# Side-chain replacements in a minibinder against a Thermoprotei protein

The target is a polymerase nucleotidyl transferase domain-containing protein from Thermoprotei, or possibly one domain of it.

Target sequence: MVSNVSGRLSRDTVVVTLRDRLRDLPDFVRAVLLFGSVARNEADERSDIDLLVLHEGLRISNIVERRRVLYKLVMDRIGDIYDAVTLLDMELKDFIKPRTITPLLLNIYQDAIVIIDRIGHLEQFLSHVRRRICEVGLVRVKDGKAYYWILPKPMQRIQIL

Starting minibinder: QPRPSFLFVSNDDKDNPEIVFANAPPTNVKTDLDKDGKKLTITLTVEGKNYEVIFERDKDGDFRLKSIEEKKQ

Every structure and outcome here comes from computation rather than measurement.

## 1. p.Phe8Tyr + p.Asn23Ser

Problem: What does p.Phe8Tyr + p.Asn23Ser do to the binder's affinity?

Solution: It sharply lowers predicted affinity, so the starting design remains the reference, the best so far and the base for the next design. There, binder Phe8 rests against target Ile101 and Thr102, while binder loop residue Asn23 touches target Ile150, Leu151 and Pro154 and hydrogen-bonds to the Leu151 backbone. The variant cannot be placed reliably. Serine may be too short for that bond, but tyrosine's added hydroxyl could also be responsible.

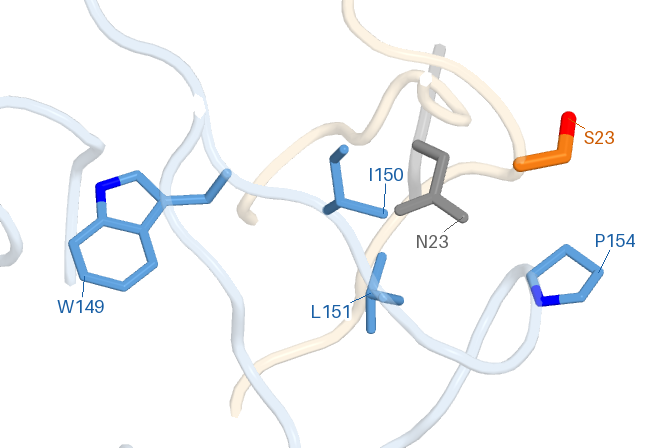
Binder p.Asn23Ser, old side chain gray and new orange, with target Trp149, Ile150, Leu151 and Pro154 in blue. Throughout, dashed lines are the polar contacts of just the one model drawn; the text goes by what most predictions agree on, which may be fewer bonds.

## 2. p.Phe6Leu

Problem: Were the binder to carry p.Phe6Leu, how would it fare?

Solution: Likely far worse than the reference, which stays. Binder Phe6, in the N-terminal loop, lies against target Thr102 and Pro103; with leucine, no dependable complex emerges. Aromatic rings stack well on proline, so the ring's flat face may matter here beyond its hydrophobicity.

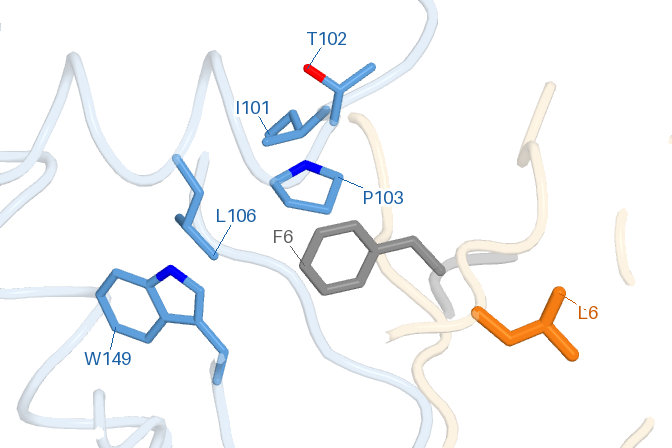
Binder p.Phe6Leu with target Ile101, Thr102, Pro103, Leu106 and Trp149.

## 3. p.Phe8Val + p.Glu18Leu

Problem: What is the effect of p.Phe8Val + p.Glu18Leu on binding?

Solution: Negative, and strongly so in the prediction; neither replacement is kept. Glu18, on binder strand 2, forms a salt bridge with target Arg157 and touches target Gln159. Leucine cannot supply the charge, and valine removes the ring beside target Ile101 and Thr102. Either loss could explain why the variant's placement is uncertain.

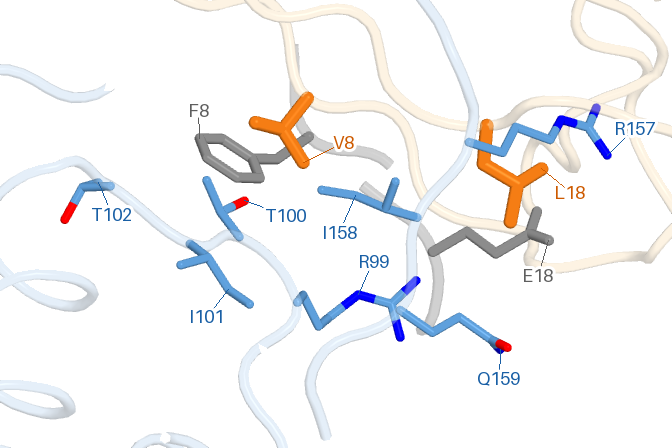
Binder p.Phe8Val + p.Glu18Leu laid onto the earlier pose, with target Ile101, Thr102, Arg157 and Gln159.

## 4. p.Glu18Asp

Problem: True or false: with p.Glu18Asp, the binder no longer binds as well as the reference.

Solution: True, it is predicted to bind less well, and glutamate stays. Aspartate keeps the charge but is one methylene shorter, and it yields no trustworthy arrangement. The salt bridge to target Arg157 probably needs reach as well as charge.

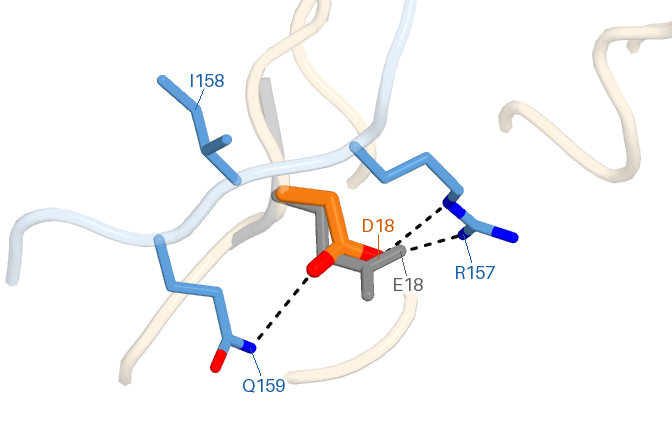
Binder p.Glu18Asp with target Arg157, Ile158 and Gln159.

## 5. p.Leu7Tyr + p.Ala22Leu

Problem: Does p.Leu7Tyr + p.Ala22Leu impair binding?

Solution: No, it improves predicted binding and becomes the reference. On binder strand 1, Leu7 contacts target Met155, whereas Tyr7 meets target Thr102 and Pro103, which binder Phe6 gives up. Binder loop residue Ala22 only grazes target Pro154 and Met155; the larger Leu22 settles against the methionine.

Elsewhere, binder Arg3 and Ser5 gain hydrogen bonds to target Asp143 and Trp149, respectively, while binder Pro17 leaves target Leu161. The replacements may cooperate, with leucine covering the methionine as tyrosine engages another patch, but neither is tested alone.

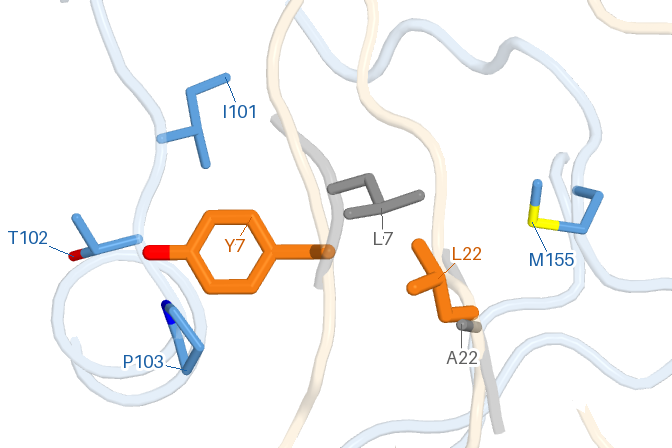
Binder p.Leu7Tyr + p.Ala22Leu, the old binder laid onto the new pose, with target Ile101, Thr102, Pro103 and Met155.

## 6. p.Val53Ile

Problem: True or false: the p.Val53Ile design would outperform the reference.

Solution: True, it is expected to bind better, and it takes over as the reference. Val53, on binder strand 5, scarcely reaches target Met155, but Ile53 presses against it. One extra carbon plausibly fills a gap beside this nonpolar side chain while keeping the branched shape that suits a strand.

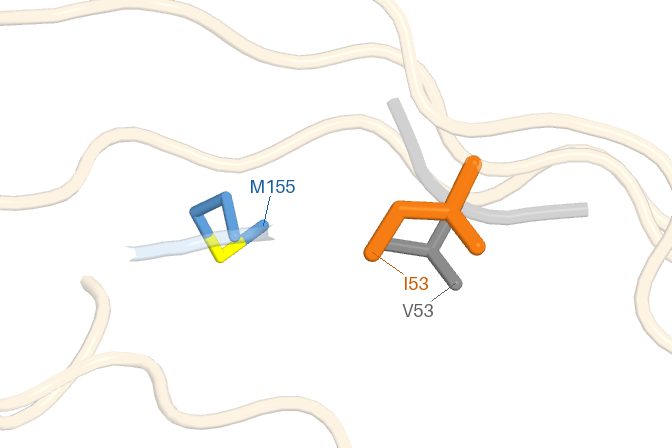
Binder p.Val53Ile with target Met155.

## 7. p.Phe21Met

Problem: What does p.Phe21Met do to affinity?

Solution: It leaves predicted affinity about unchanged, and the reference keeps Phe21. At this position on binder strand 2, both residues nestle against target Leu138, Trp149 and Leu151 and make a backbone hydrogen bond with target Met155. Binder Asn11 also gains a bond to the backbone of target Arg99. Long, flexible methionine seems able to cover the same hydrophobic patch as the ring.

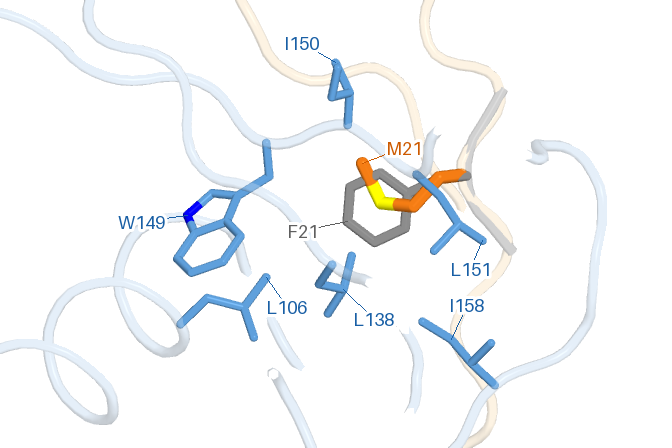
Binder p.Phe21Met with target Leu106, Leu138, Trp149, Ile150, Leu151 and Ile158.

## 8. p.Pro2Glu + p.Leu65Ala

Problem: How would a binder carrying p.Pro2Glu + p.Leu65Ala fare?

Solution: Likely worse than the reference, so both are dropped. Binder loop position 2 trades target Ala146 for Leu104. On binder strand 6, Ala65 keeps the backbone hydrogen bond to target Arg157 but loses leucine's packing against it. Despite gains elsewhere, binder Arg3 also loses its bond to target Asp143. A shifted loop, reduced packing or both could be responsible.

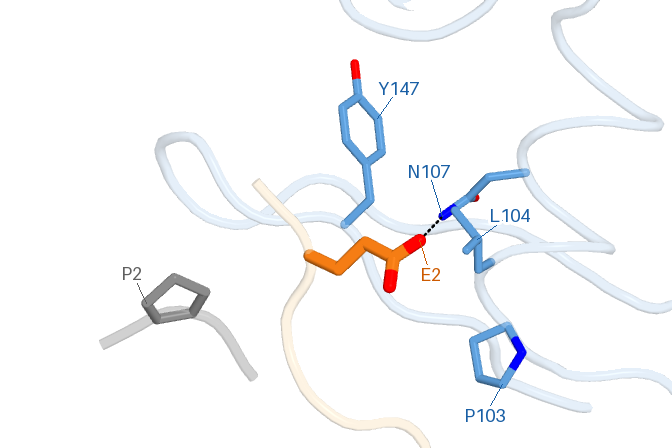
Binder p.Pro2Glu, the old binder laid onto the new pose, with target Pro103, Leu104, Asn107 and Tyr147.

## 9. p.Tyr51Lys

Problem: What effect does p.Tyr51Lys have on binding?

Solution: Negative, by a large predicted margin; the reference stands. Tyr51, on binder strand 5, leans against target Met155, and the lysine variant has no credible docked position. An aromatic face suits methionine's sulfur and methyl group, and a flexible, charged side chain is presumably a poor substitute.

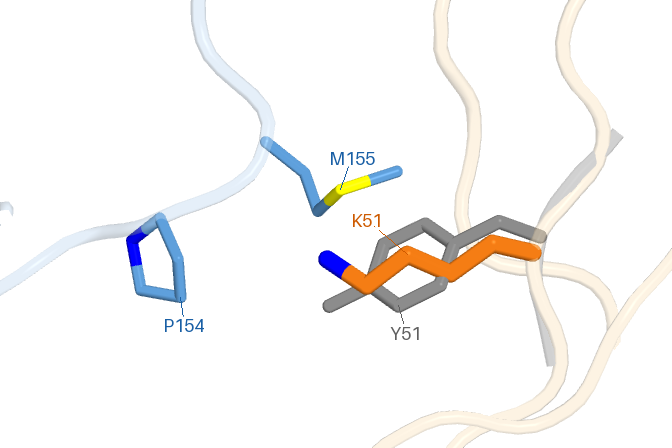
Binder p.Tyr51Lys laid onto the earlier pose, with target Pro154 and Met155.

## 10. p.Val9Tyr + p.Leu44Tyr

Problem: True or false: with p.Val9Tyr + p.Leu44Tyr, the binder falls short of the reference.

Solution: True, modelled binding is far poorer, and the pair is discarded. Val9, on binder strand 1, skims target Arg99, Thr100 and Ile101; Leu44, on binder strand 4, brushes target Met155. With two tyrosines the complex is uncertain. Light contact need not mean spare room: either ring might crowd the interface or the binder's own fold.

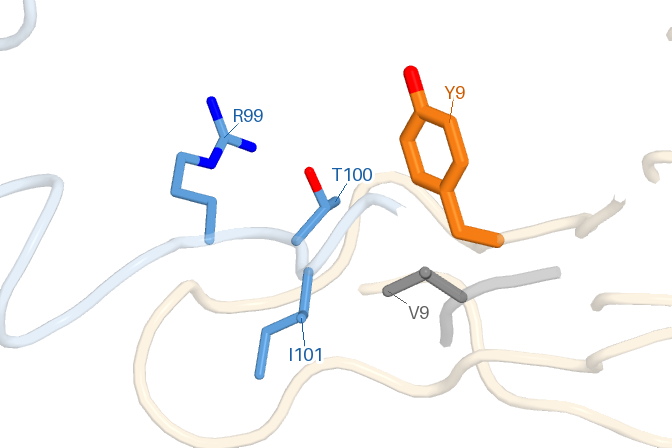
Binder p.Val9Tyr with target Arg99, Thr100 and Ile101.

## 11. p.Gln1Arg

Problem: Does p.Gln1Arg impair binding?

Solution: No, predicted binding is left about intact, and the reference is unchanged. The binder's terminal Gln1 hardly meets target Asp143, and arginine finds no lasting partner. Binder Lys66 regains a backbone hydrogen bond to target Arg157, without evident benefit. The chain end may be too mobile to hold a salt bridge.

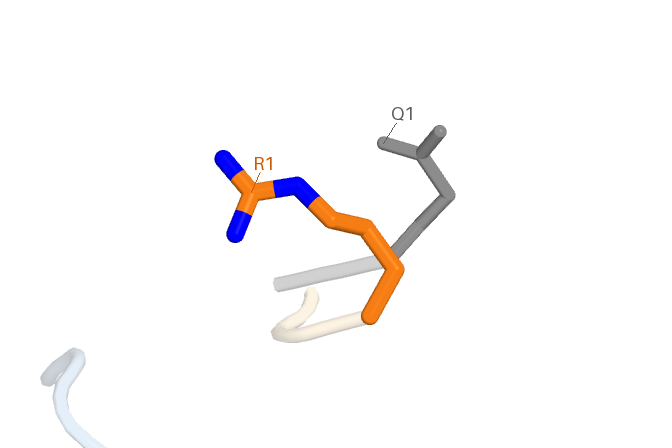
Binder p.Gln1Arg, with no target residue close enough to draw.

## 12. p.Asn23Trp + p.Ile53Phe

Problem: True or false: p.Asn23Trp + p.Ile53Phe would outperform the reference.

Solution: False, it is predicted to underperform badly and is set aside. Tryptophan removes the small amide that touches target Ile150 and bonds to the backbone of target Leu151. Phenylalanine may overfill the space that isoleucine occupies beside target Met155. No reliable structure results, and the two effects cannot be separated.

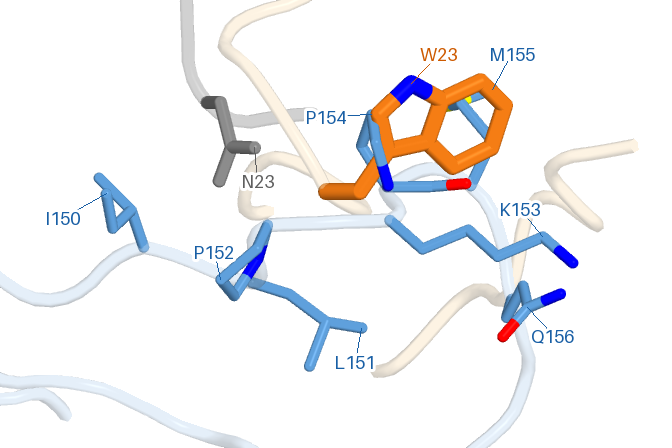
Binder p.Asn23Trp laid onto the earlier pose, with target Ile150 through Gln156.

## 13. p.Asn16His + p.Glu18Asp

Problem: What happens to affinity with p.Asn16His + p.Glu18Asp?

Solution: Computed affinity falls steeply, so the reference holds. Asn16, on binder strand 2, hydrogen-bonds with target Gln159 and Leu161, while binder Glu18 pairs with target Arg157. The variant's contacts cannot be assigned. Aspartate is unfavorable alone in design 4 and probably contributes again; histidine's share is unknown.

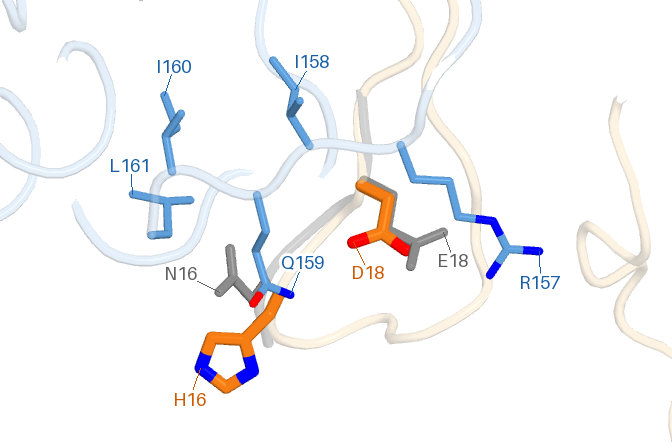
Binder p.Asn16His + p.Glu18Asp with target Arg157 through Leu161.

## 14. p.Leu22Phe

Problem: Were the binder to carry p.Leu22Phe, how would it compare?

Solution: Likely much worse than the reference, so leucine stays. Binder Leu22 sits against target Met155, and phenylalanine leaves the binding geometry unresolved. Since alanine hardly reaches the methionine and the rigid ring fares poorly, this loop position appears to suit a medium-sized aliphatic group.

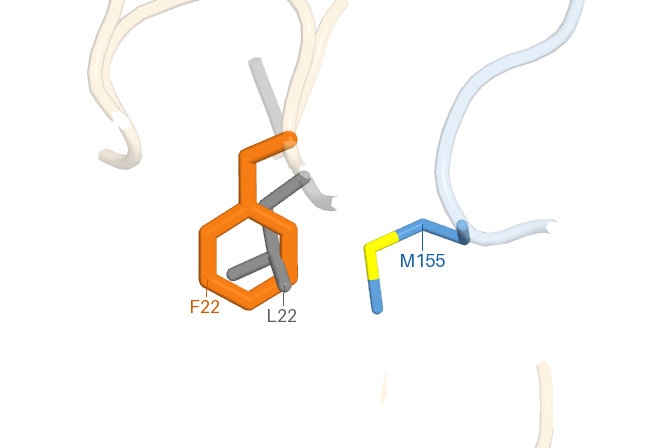
Binder p.Leu22Phe with target Met155.

## 15. p.Val20His

Problem: What is the effect of p.Val20His on binding?

Solution: Negative, with a large predicted loss; valine is retained. Val20, on binder strand 2, fits against target Met155 and Arg157, whereas histidine gives no convincing complex. A bigger, polar ring may disrupt this packing and the backbone hydrogen bonds that neighboring binder Ile19 and Phe21 make with the target.

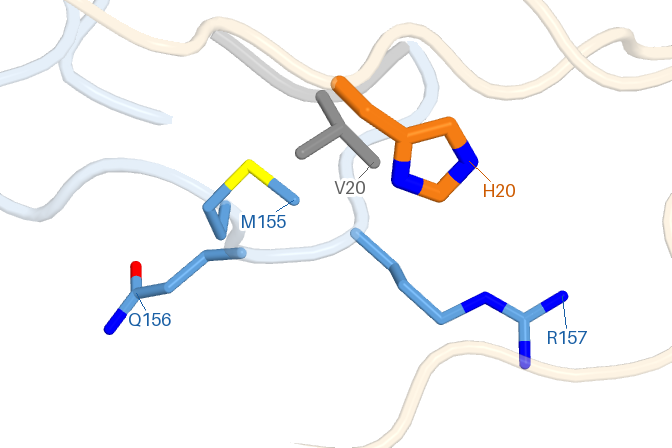
Binder p.Val20His with target Met155, Gln156 and Arg157.

## 16. p.Pro17His + p.Phe21Leu

Problem: True or false: with p.Pro17His + p.Phe21Leu, the binder no longer matches the reference.

Solution: True, it is expected to bind far less well, and neither replacement carries forward. On binder strand 2, Pro17 touches target Ile101, and Phe21 covers target Leu138, Trp149 and Leu151. The variant's position is uncertain. Leucine may lack the reach of phenylalanine and methionine, or losing proline may alter the strand's shape.

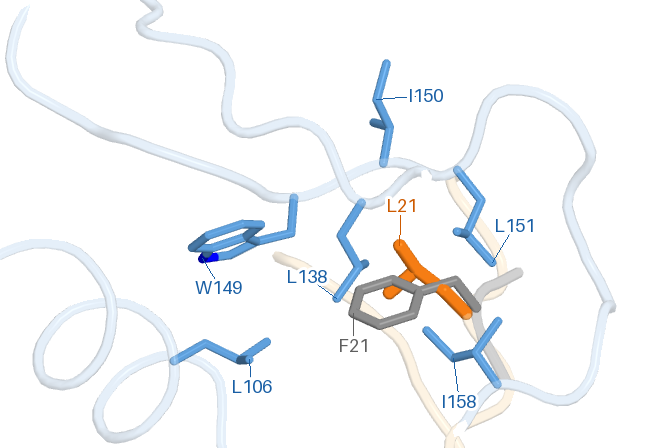
Binder p.Phe21Leu with target Leu106, Leu138, Trp149, Ile150, Leu151 and Ile158.

## 17. p.Arg3Phe + p.Ile19Lys

Problem: Does p.Arg3Phe + p.Ile19Lys impair binding?

Solution: Yes, predicted binding is severely impaired, and the reference remains. Binder loop residue Arg3 lies along target Tyr148 and bonds through its backbone to target Asp143. Ile19, on binder strand 2, contacts target Ile101 and pairs backbones with target Ile158. The variant cannot be docked with confidence. Lysine's charge among nonpolar residues is a plausible cause, though losing arginine may also matter.

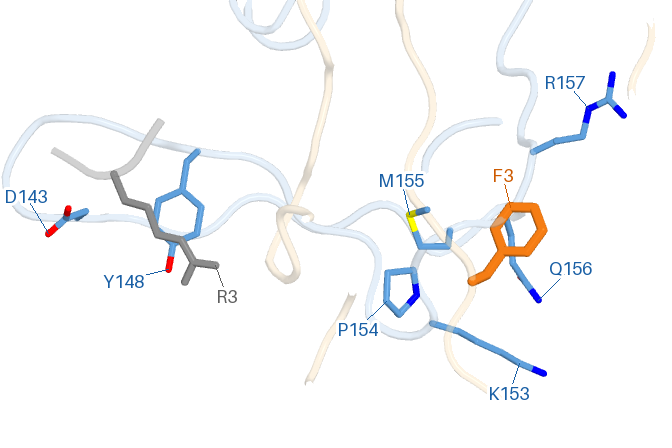
Binder p.Arg3Phe laid onto the earlier pose, with target Asp143, Tyr148 and Lys153 through Arg157.

## 18. p.Pro4Lys + p.Asn11Leu

Problem: True or false: p.Pro4Lys + p.Asn11Leu would outperform the reference.

Solution: True, by a wide predicted margin, and it becomes the reference. Binder loop position 4 only grazes target Tyr148, as either proline or lysine. On binder strand 1, Asn11 scarcely meets target Arg99, while Leu11 rests against it, perhaps using the nonpolar stem of arginine.

Binder Tyr7 gains packing with target Ile101 and hydrogen bonds to the backbone of target Ile101 and Thr102. Meanwhile binder Ser5 leaves target Pro103, and binder Asn16 leaves target Gln159. Closer seating of strand 1 may explain the gain, but neither replacement can be credited alone.

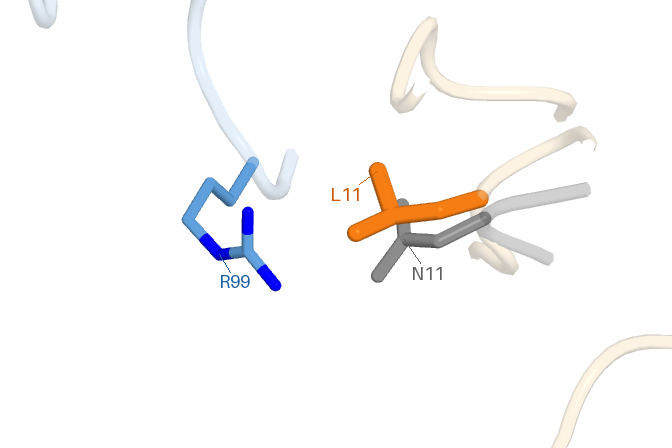
Binder p.Asn11Leu with target Arg99.

## 19. p.Leu65Phe

Problem: What does p.Leu65Phe do to affinity?

Solution: It lowers predicted affinity and is not kept. Binder Leu65 offers target Arg157 both packing and a backbone hydrogen bond, whereas Phe65 makes only glancing contact. Binder Lys66 also loses its bond to that arginine, and binder Ile19 parts from target Ile101. The bulkier ring may displace strand 6. Together with the packing lost to alanine in design 8, this suggests that leucine's size suits the site.

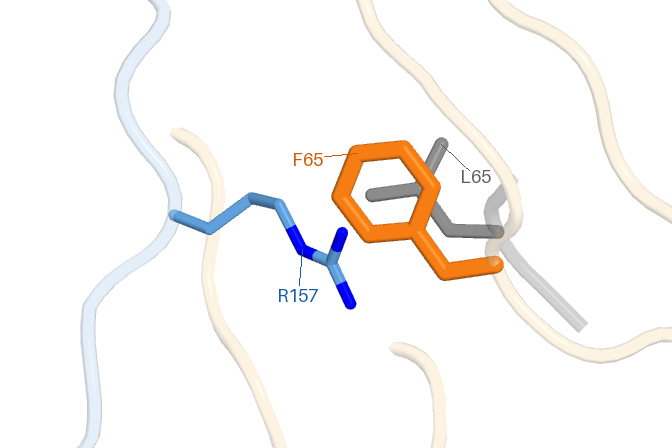
Binder p.Leu65Phe with target Arg157.

## What this target wants from a binder

The best overall is design 18, predicted to bind far better than the start, with a confidently modelled interface. It carries p.Pro4Lys + p.Leu7Tyr + p.Asn11Leu + p.Ala22Leu + p.Val53Ile.

Final sequence: QPRKSFYFVSLDDKDNPEIVFLNAPPTNVKTDLDKDGKKLTITLTVEGKNYEIIFERDKDGDFRLKSIEEKKQ

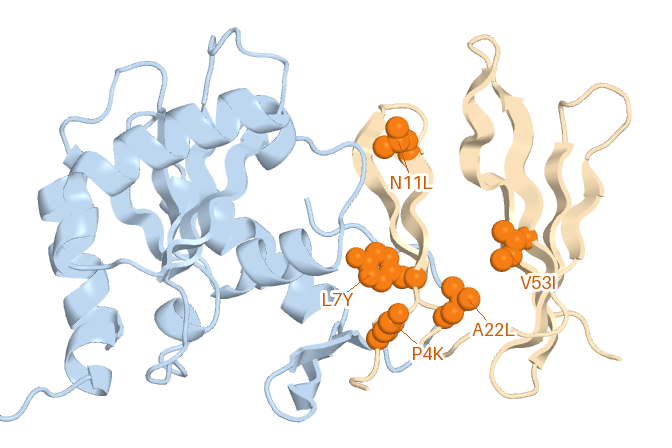
The whole final complex, with the target pale blue, the binder pale orange and side chains that differ from the start as orange spheres.

The predictions favor a binder whose strand 2 pairs its backbone with target Met155 and Ile158. Along that strand, they favor Glu18 for its reach to target Arg157, nonpolar Ile19 and Val20, and phenylalanine or methionine at position 21 against target Leu138, Trp149 and Leu151. Binder Asn23 bonds to the target backbone and seems worth keeping, though it is only replaced in pairs.

Around target Met155, they favor closely fitted hydrophobic groups: binder Val20, Leu22 and Tyr51, joined in the final model by Ile68. Binder Ile53 helps when introduced, although it is not among the final model's clear contacts. Binder Leu65 suits target Arg157. Against the target loop from Arg99 to Pro103, the favored design presents Tyr7 for both packing and hydrogen bonding, alongside aliphatic Val9 and Leu11.

The predictions argue against shortening binder Glu18, placing histidine at binder position 20 or lysine at 51, and enlarging binder Leu22 or Leu65 to phenylalanine. They favor modest gains in nonpolar contact that leave the backbone pairing and the salt bridge to target Arg157 in place.